# Substitutions in an antibody Fv modelled against a DUF4440 protein

The starting design was an antibody Fv set against a helix and neighbouring strands and loops of a DUF4440 domain-containing protein from a Gemmatimonadota bacterium. All structures were predicted, and all binding outcomes were computed from them rather than measured.

Target sequence: MRTSILLLATLLPVGAAQALAQATDEFVARETAVWQAVKDKQLDAFTAALDTSVVGVYADGIHTRAAEVASVRQANLRSFTLTEFATRRLDPRTTLLTYRAVVAGDAGGQDFSGTYWVASLWRQIGGRWRTVFHTEIKAP

Starting design: VH: EVQLVESGGGLVQPGGSLRLSCAASGFDFDWYWMHWVRQAPGKGLEWVAVISGDGSDTAYADSVKGRFTISADTSKNTAYLQMNSLRAEDTAVYYCARDNRYSQSSLGYWGQGTLVTVSS VL: DIQMTQSPSSLSASVGDRVTITCRASQDVIILLAWYQQKPGKAPKLLIYSASRLQSGVPSRFSGSGSGTDFTLTISSLQPEDFATYYCQQGLDSPRTFGQGTKVEIK

Predicted complex (target, then binder):
């Protein structure tokens, strides 16, 4: 499936498109580091990226922070490739990141390998960037 | 053209208070983060505080927590640093800086600095 | 707090030399690392952001590299106007922290 992820840069102020591209680089790096923490089984690093109010939405339901951590603890993520990043600055401390993820992995003997469309919402809270929302939609 | 102009520096006695201003122009103020960074005579750079342009989030260096307050008046495109209970070690040139348009982790624009001297 | 350690603290070099300054972070800062130049009596000036991106208006003889904890600023051919102090700065989280600085003197 070829998904057109609309970049909402046209609603941003003059210069926003350039700022969006550069903010994407840094948020791409932050998001990729979270995936790497999962792959490397660095649960403390993964947990540190999550705000206490984080909500995740998945095929098996809605996860709070504790459920996110429990899921990652059980996951064996063998590989990931993240592409097609787009960002939208919603306000000075809130950035929406969307992308495509191709993953290989299993959890408790169940294979979750596949292609996913992903959204993450990052917010600066007390001077620290944290994920406050994450969702994954498995492609057909 | 981005411009940042600090004001309000001067000589103050220990225990005194001072309010610095950073007047900003040439950009959409509420989309950026405003920082204060200080430099003691002959020393390196020390980050002091940050505020989001809409005033909704702040953070401080441990050395100033409880004594300094950063604030912003978005309608005037101005950030402030209220400095209370000043100490000799607060003597420095205080710079305001804005994050970089292309990098929220870096400080793309700086004012000229304003000198604060804390001395009897 | 994330500690940033620069090396060397100072150096002297001739015009045309290749100069390398290093910065080590006490923990992983990914690519969230900036380099600044400061001349006496002036405000700092951003040179490099996101570890390797050149700020607009900065000469191409400046370059940055690294990720994680080890970063390098390189001046490929030192010019007389490059006499200055250079600072690295991590921008992963607050408090933002700077290296102690590297003074570059032109012989």
């Amino acid at each position: 499936m070829r998904t057109s992820i609309l970049l909402l840069a046209t609603l941003l102020p003059v210069g926003a498109a350039q700022a969006l591209a550069q903010a994407t680089d840094e948020f791409v790096a932050r998001e990729t580091a979270v995936w790497q923490a999962v792959k490397d089984k660095q649960l403390d690093a993964f947990t540190a990226a999550l705000d206490t109010s984080v909500v995740g939405v998945y095929a098996d339901g809605i996860h709070t922070r504790a459920a996110e951590v429990a899921s990652v603890r059980q996951a064996n993520l063998r590989s990931f490739t993240l592409t097609e990043f787009a960002t939208r600055r919603l306000d000075p401390r809130t950035t929406l990141l969307t992308y495509r993820a191709v993953v290989a992995g299993d959890a408790g003997g169940q294979d979750f390998s596949g292609t996913y469309w992903v959204a993450s919402l990052w917010r600066q809270i007390g001077g620290r960037w944290r994920t406050v929302f994450h969702t994954e939609i498995k492609a057909p | 053209e981005v411009q940042l102009v600090e004001s309000g520096g001067g000589l103050v006695q220990p225990g005194g208070s001072l309010r610095l201003s950073c007047a900003a122009s040439g950009f959409d103020f509420d989309w950026y983060w405003m920082h204060w960074v200080r430099q003691a005579p002959g020393k390196g750079l020390e980050w002091v505080a940050v505020i989001s342009g809409d005033g909704s989030d702040t953070a401080y260096a441990d050395s100033v927590k409880g004594r300094f307050t950063i604030s912003a008046d978005t309608s005037k495109n101005t950030a402030y640093l209220q400095m209370n209970s000043l100490r000799a070690e607060d003597t420095a040139v205080y710079y305001c800086a804005r994050d970089n348009r292309y990098s929220q982790s870096s400080l793309g624009y700086w004012g000229q600095g304003t000198l604060v001297t804390v001395s009897s | 707090d994330i500690q940033m350690t620069q090396s060397p603290s100072s150096l002297s070099a001739s015009v045309g030399d290749r100069v390398t300054i290093t910065c080590r972070a006490s923990q992983d800062v990914i690519i969230l690392l900036a380099w600044y130049q400061q001349k006496p009596g002036k405000a700092p000036k951003l040179l490099i952001y996101s570890a390797s991106r050149l700020q607009s208006g900065v000469p191409s003889r400046f370059s940055g590299s690294g990720s994680g904890t080890d970063f390098t600023l390189t001046i490929s051919s030192l010019q007389p106007e490059d006499f200055a102090t250079y600072y690295c700065q991590q921008g992963l989280d607050s408090p933002r922290t700077f290296g102690q600085g590297t003074k570059v003197e032109i012989k």

Numbering runs sequentially along each chain, and antibody residues are marked heavy-chain or light-chain. Heavy-chain CDR-H1 and CDR-H2 covered target R89–R93 and Q124–G127, while CDR-H3 hydrogen-bonded to target E26. Light-chain CDR-L1 lay along the target helix from E26 to A33, and CDR-L3 reached R30 and G127–W129. Each variant was built on and compared with the baseline, the best design so far.

## 1. Heavy-chain D54F

Heavy-chain D54F was expected to weaken binding. In CDR-H2, both aspartate and phenylalanine packed against target P92, so the ring found no new partner. Contacts were gained elsewhere, leaving the setback unexplained.

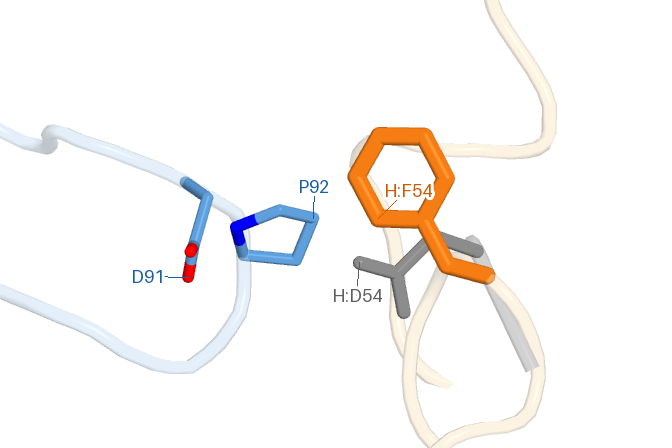
Heavy-chain D54F near target D91 and P92, with the old side chain gray, the new one orange and target residues blue. Here and below, any dashes link polar atoms that lie close in one sampled model; only those that persist from model to model count as bonds in the text.

## 2. Heavy-chain S103K

The predicted effect of heavy-chain S103K was strongly unfavorable. The CDR-H3 serine had hydrogen-bonded to target E26, whereas lysine only grazed it despite the opposite charge. Heavy-chain W33 and D54 also lost their packing on target P92. The site seemed to suit a short hydrogen-bond donor.

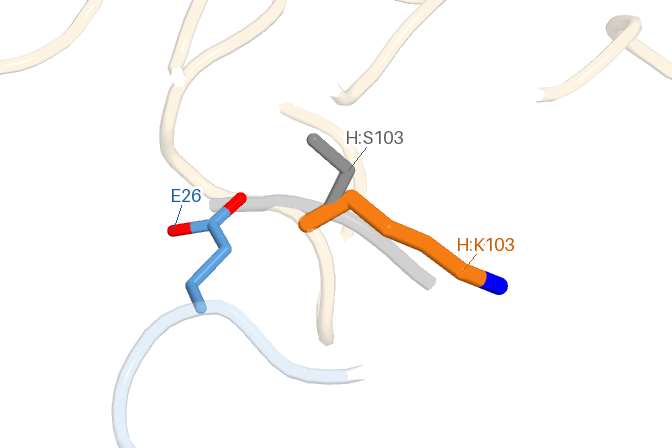
Heavy-chain S103K beside target E26.

## 3. Heavy-chain W31Y

With heavy-chain W31Y present, the modelled hold on the target loosened. Tyrosine kept this CDR-H1 position's backbone hydrogen bond and packing with target R89 but lost L90 and D91. Tryptophan's larger ring system probably covered more of the strand.

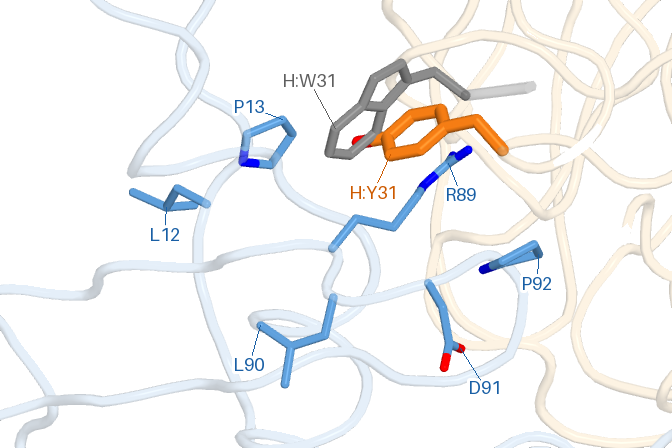
Heavy-chain W31Y with target R89, L90, D91 and P92.

## 4. Heavy-chain Q104L and light-chain I30L

Heavy-chain Q104L with light-chain I30L was predicted to favor complex formation. In CDR-H3, leucine retained glutamine's backbone hydrogen bond to target E26 and added packing on F27 and W129, aromatic residues well suited to a nonpolar partner. Light-chain L30 touched target A29, R30 and A33, as isoleucine had. The new packing was a plausible cause, but neither substitution was tested alone. Both entered the baseline.

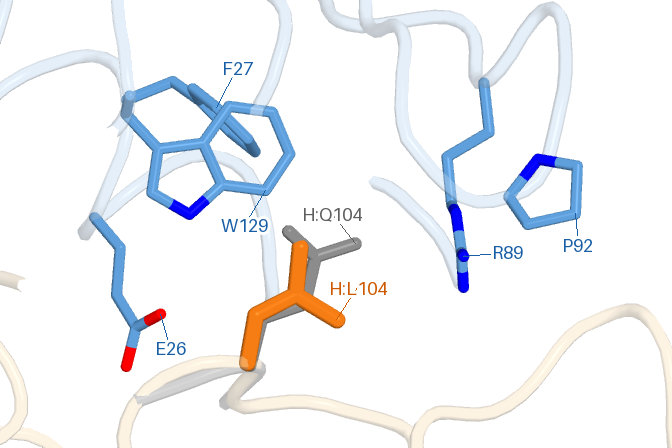
Heavy-chain Q104L with target E26, F27 and W129.

## 5. Heavy-chain D57S/S103R

Grafting heavy-chain D57S/S103R onto the baseline greatly loosened its predicted grip. No reliable bound arrangement emerged. Heavy-chain D57 had packed on target I125 and hydrogen-bonded to the G126 and G127 backbone, while heavy-chain S103 had bonded to target E26. Arginine may have shared lysine's difficulty, but the two substitutions could not be separated.

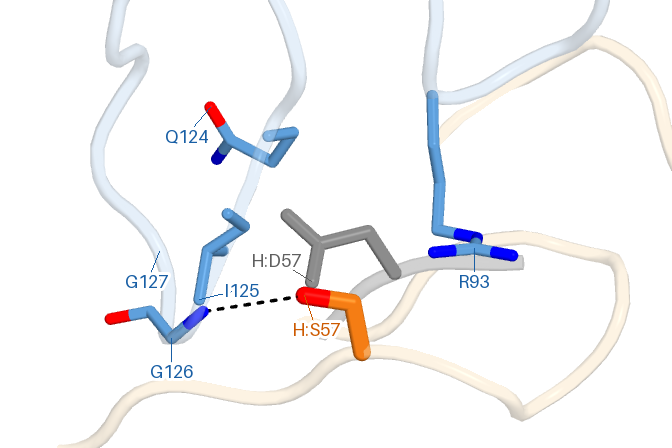
Heavy-chain D57S near target R93 and Q124–G127.

## 6. Light-chain L92H/D93F

Light-chain L92H/D93F was expected to weaken binding sharply, and the model could not place the Fv with confidence. In CDR-L3, L92 had made a backbone hydrogen bond to target R30, and D93 had formed a salt bridge with target R128 and a hydrogen bond to the W129 backbone. Phenylalanine can make neither of those side-chain bonds, though histidine may also have contributed.

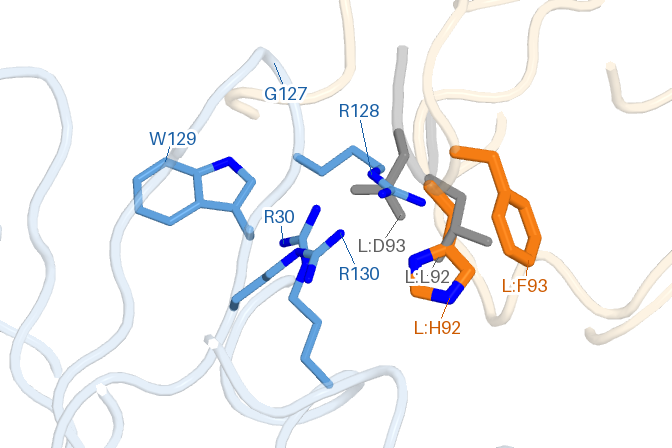
Light-chain L92H/D93F near target R30 and G127–R130.

## 7. Light-chain I31Y

For light-chain I31Y, the computed effect was strongly unfavorable. The CDR-L1 isoleucine had packed on target D25 and A29. Tyrosine kept A29 and hydrogen-bonded to the D25 backbone, but light-chain S50 lost its hydrogen bond to target E26 and light-chain R53 its salt bridge with D25. The long ring may have disturbed these neighbours.

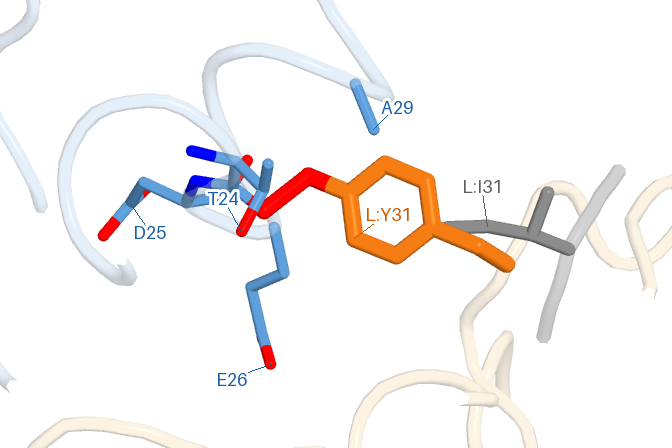
Light-chain I31Y with target D25, E26 and A29.

## 8. Heavy-chain S56E

With heavy-chain S56E in place, the predicted hold stayed about the same. This CDR-H2 position traded a hydrogen bond to target R93 for packing against it, while heavy-chain D54 gained a salt bridge with that arginine. The changes apparently balanced, and serine was retained.

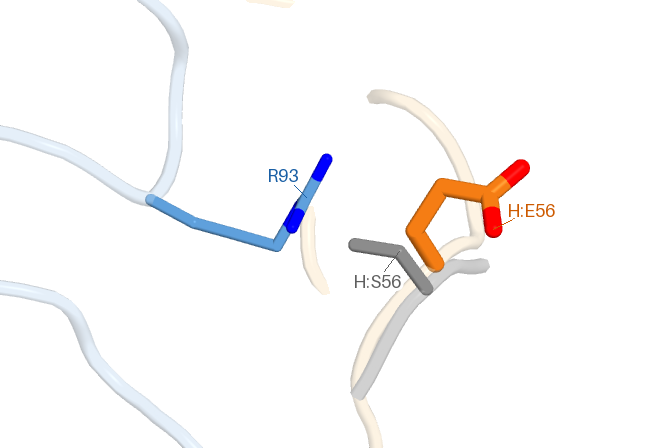
Heavy-chain S56E beside target R93.

## 9. Light-chain D93T

Light-chain D93T was predicted to strongly disfavor complex formation. The model gave no dependable placement from which to read new contacts. Threonine is small and polar but lacks the charge that had paired with target R128, suggesting that polarity alone was insufficient.

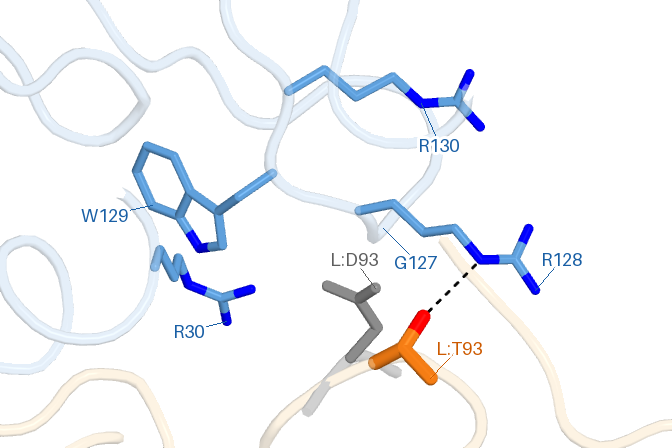
Light-chain D93T near target R30 and G127–R130.

## 10. Light-chain I31H

Adding light-chain I31H left the modelled grip essentially unchanged. Histidine replaced packing on target D25 and A29 with a hydrogen bond to D25, while other packing was both gained and lost. Unlike tyrosine, this smaller ring spared the bonds of light-chain S50 and R53, perhaps explaining why it was tolerated. Isoleucine stayed in the baseline.

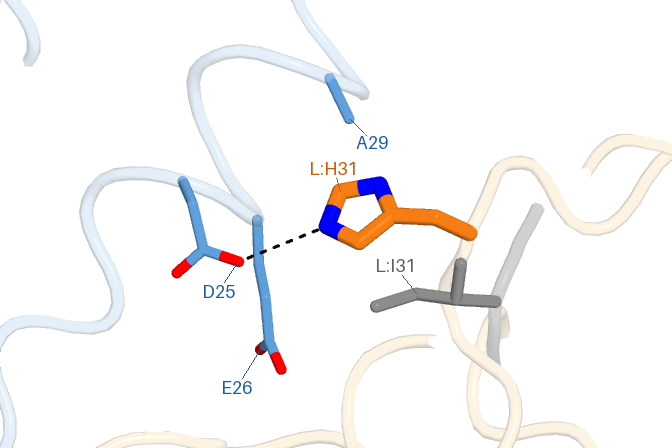
Light-chain I31H with target D25, E26 and A29.

## 11. Heavy-chain W31G and light-chain L32A

Heavy-chain W31G with light-chain L32A was expected to weaken binding severely. The resulting complex was too uncertain to interpret. The tryptophan had covered target R89–P92, and the leucine had packed on target E26 and R30. Shrinking both presumably stripped contact surface from two patches, in unknown proportions.

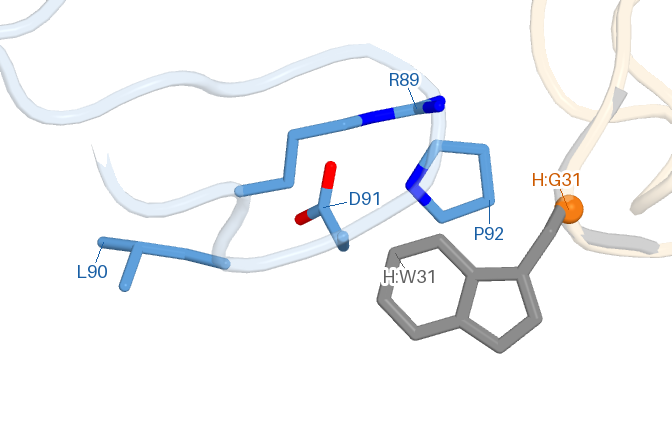
Heavy-chain W31G, laid onto the earlier design's pose, near target R89–P92.

## 12. Light-chain D93Q

The predicted effect of light-chain D93Q was highly unfavorable. Glutamine still packed on target R128 and hydrogen-bonded to it, but the salt bridge and the bond to the W129 backbone were gone. Light-chain S50 also lost target E26. A neutral amide seemed a poor replacement for the short carboxylate.

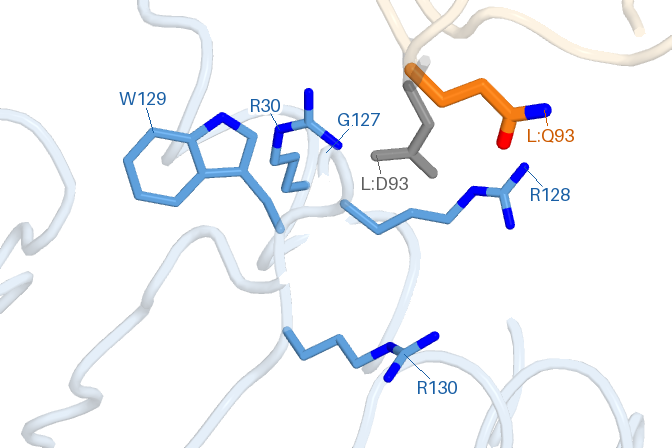
Light-chain D93Q with target R30 and G127–R130.

## 13. Light-chain D93Y

Once light-chain D93Y was present, the computed hold loosened greatly. Tyrosine kept only the packing on target R128. Light-chain L92 lost its backbone hydrogen bond to target R30, and light-chain S94 lost packing and a backbone hydrogen bond with G127. Beyond removing the charge, the ring may have unsettled CDR-L3.

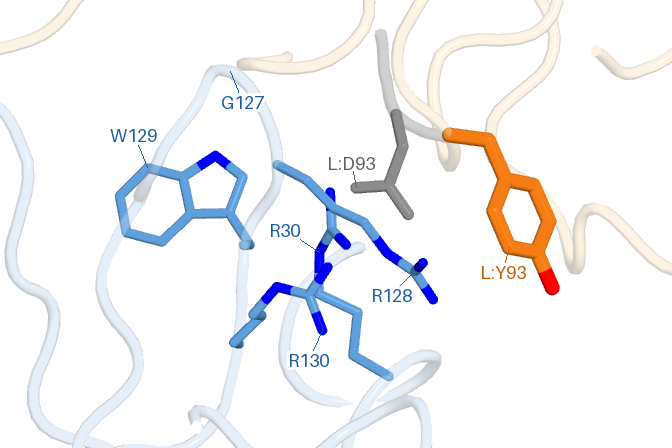
Light-chain D93Y with target R30 and G127–R130.

## 14. Heavy-chain Y32H

Heavy-chain Y32H likely favored complex formation, according to the prediction. Neither residue made steady contact with the target, so the contacts did not explain the gain. An indirect effect on CDR-H1 was possible. The substitution was carried forward.

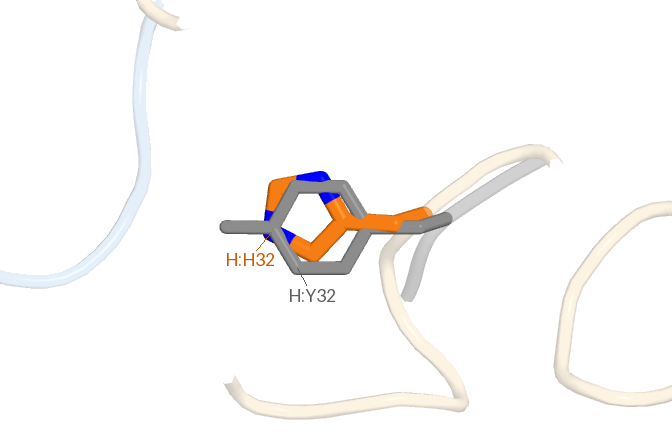
Heavy-chain Y32H, with no target residue close enough to be drawn.

## 15. Heavy-chain W33F

Grafting heavy-chain W33F onto the baseline improved its predicted grip. Phenylalanine kept tryptophan's packing on target R93 and Q124 and added W129. Heavy-chain D57 gained packing on target G126, and light-chain G91 a backbone hydrogen bond to target R30. The more compact ring may have allowed a closer fit, and it joined the baseline.

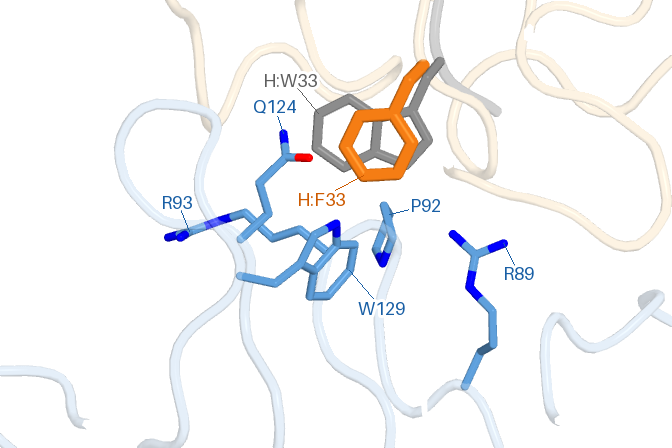
Heavy-chain W33F with target P92, R93, Q124 and W129.

## 16. Heavy-chain F33I

Heavy-chain F33I was expected to weaken binding. Where phenylalanine had packed on target R93, Q124 and W129, isoleucine only brushed P92, Q124 and W129. It was apparently too short to replace a flat ring, and phenylalanine remained.

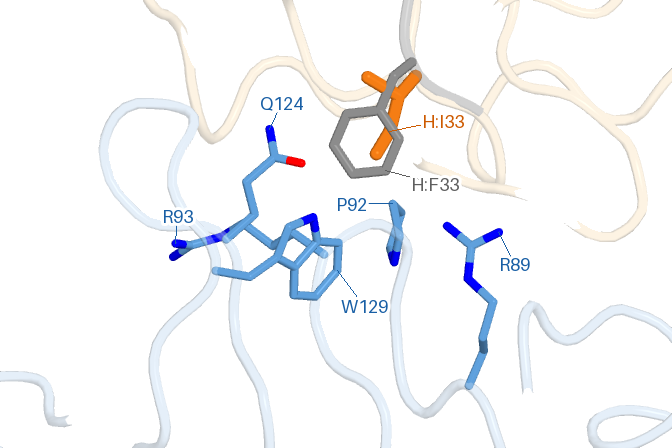
Heavy-chain F33I with target P92, R93, Q124 and W129.

## 17. Heavy-chain D57P

For heavy-chain D57P, the modelled effect was unfavorable. Aspartate had packed along target Q124–G126 and hydrogen-bonded to Q124 and the G126 and G127 backbone. Proline, lacking a polar side chain, touched only target R93. New CDR-H2 contacts with that arginine apparently did not make up the loss.

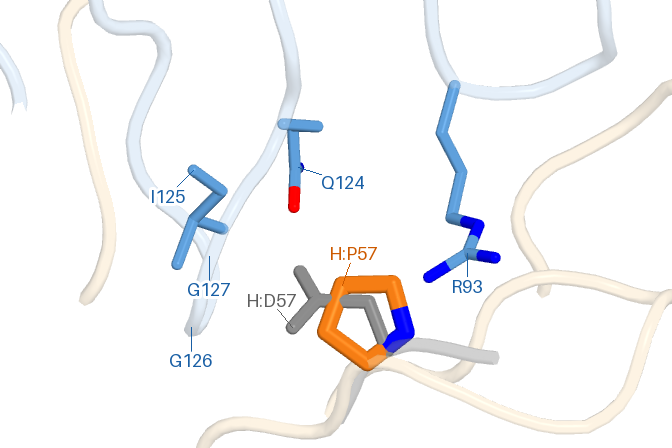
Heavy-chain D57P with target R93 and Q124–G127.

## The final design and what the target wants

The best design was variant 15, carrying heavy-chain Y32H/W33F/Q104L and light-chain I30L. Its interface was confidently modelled, and its predicted binding was far better than that of the starting design.

Final design: VH: EVQLVESGGGLVQPGGSLRLSCAASGFDFDWHFMHWVRQAPGKGLEWVAVISGDGSDTAYADSVKGRFTISADTSKNTAYLQMNSLRAEDTAVYYCARDNRYSLSSLGYWGQGTLVTVSS VL: DIQMTQSPSSLSASVGDRVTITCRASQDVLILLAWYQQKPGKAPKLLIYSASRLQSGVPSRFSGSGSGTDFTLTISSLQPEDFATYYCQQGLDSPRTFGQGTKVEIK

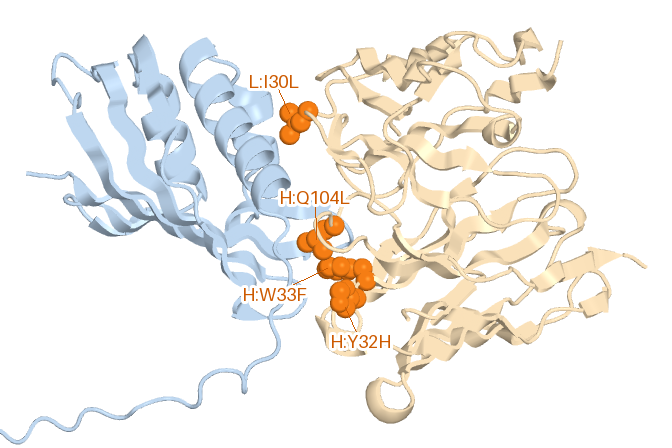
The final complex, with the target pale blue, the binder pale orange and side chains that differ from the start as orange spheres.

The predictions favored shape-matched packing on the heavy-chain side: tryptophan at 31 across target R89–P92, and phenylalanine at 33 against target R93, Q124 and W129. Heavy-chain L104 added nonpolar contact with target F27 and W129, although it was only tested together with light-chain L30. Light-chain L30, I31 and L32 lined the target helix, and heavy-chain H32 was preferred for unclear reasons.

They also favored short polar side chains: heavy-chain S103 at target E26, heavy-chain D57 at the Q124–G127 turn, and light-chain D93 beside target R128. Every replacement of light-chain D93 fared much worse, although the final model showed it only packing on R128, so the salt bridge may not be the whole reason.

The predictions argued against long basic residues at heavy-chain 103, smaller residues at heavy-chain 31, phenylalanine at heavy-chain 54, isoleucine at heavy-chain 33, proline at heavy-chain 57, tyrosine at light-chain 31 and uncharged residues at light-chain 93.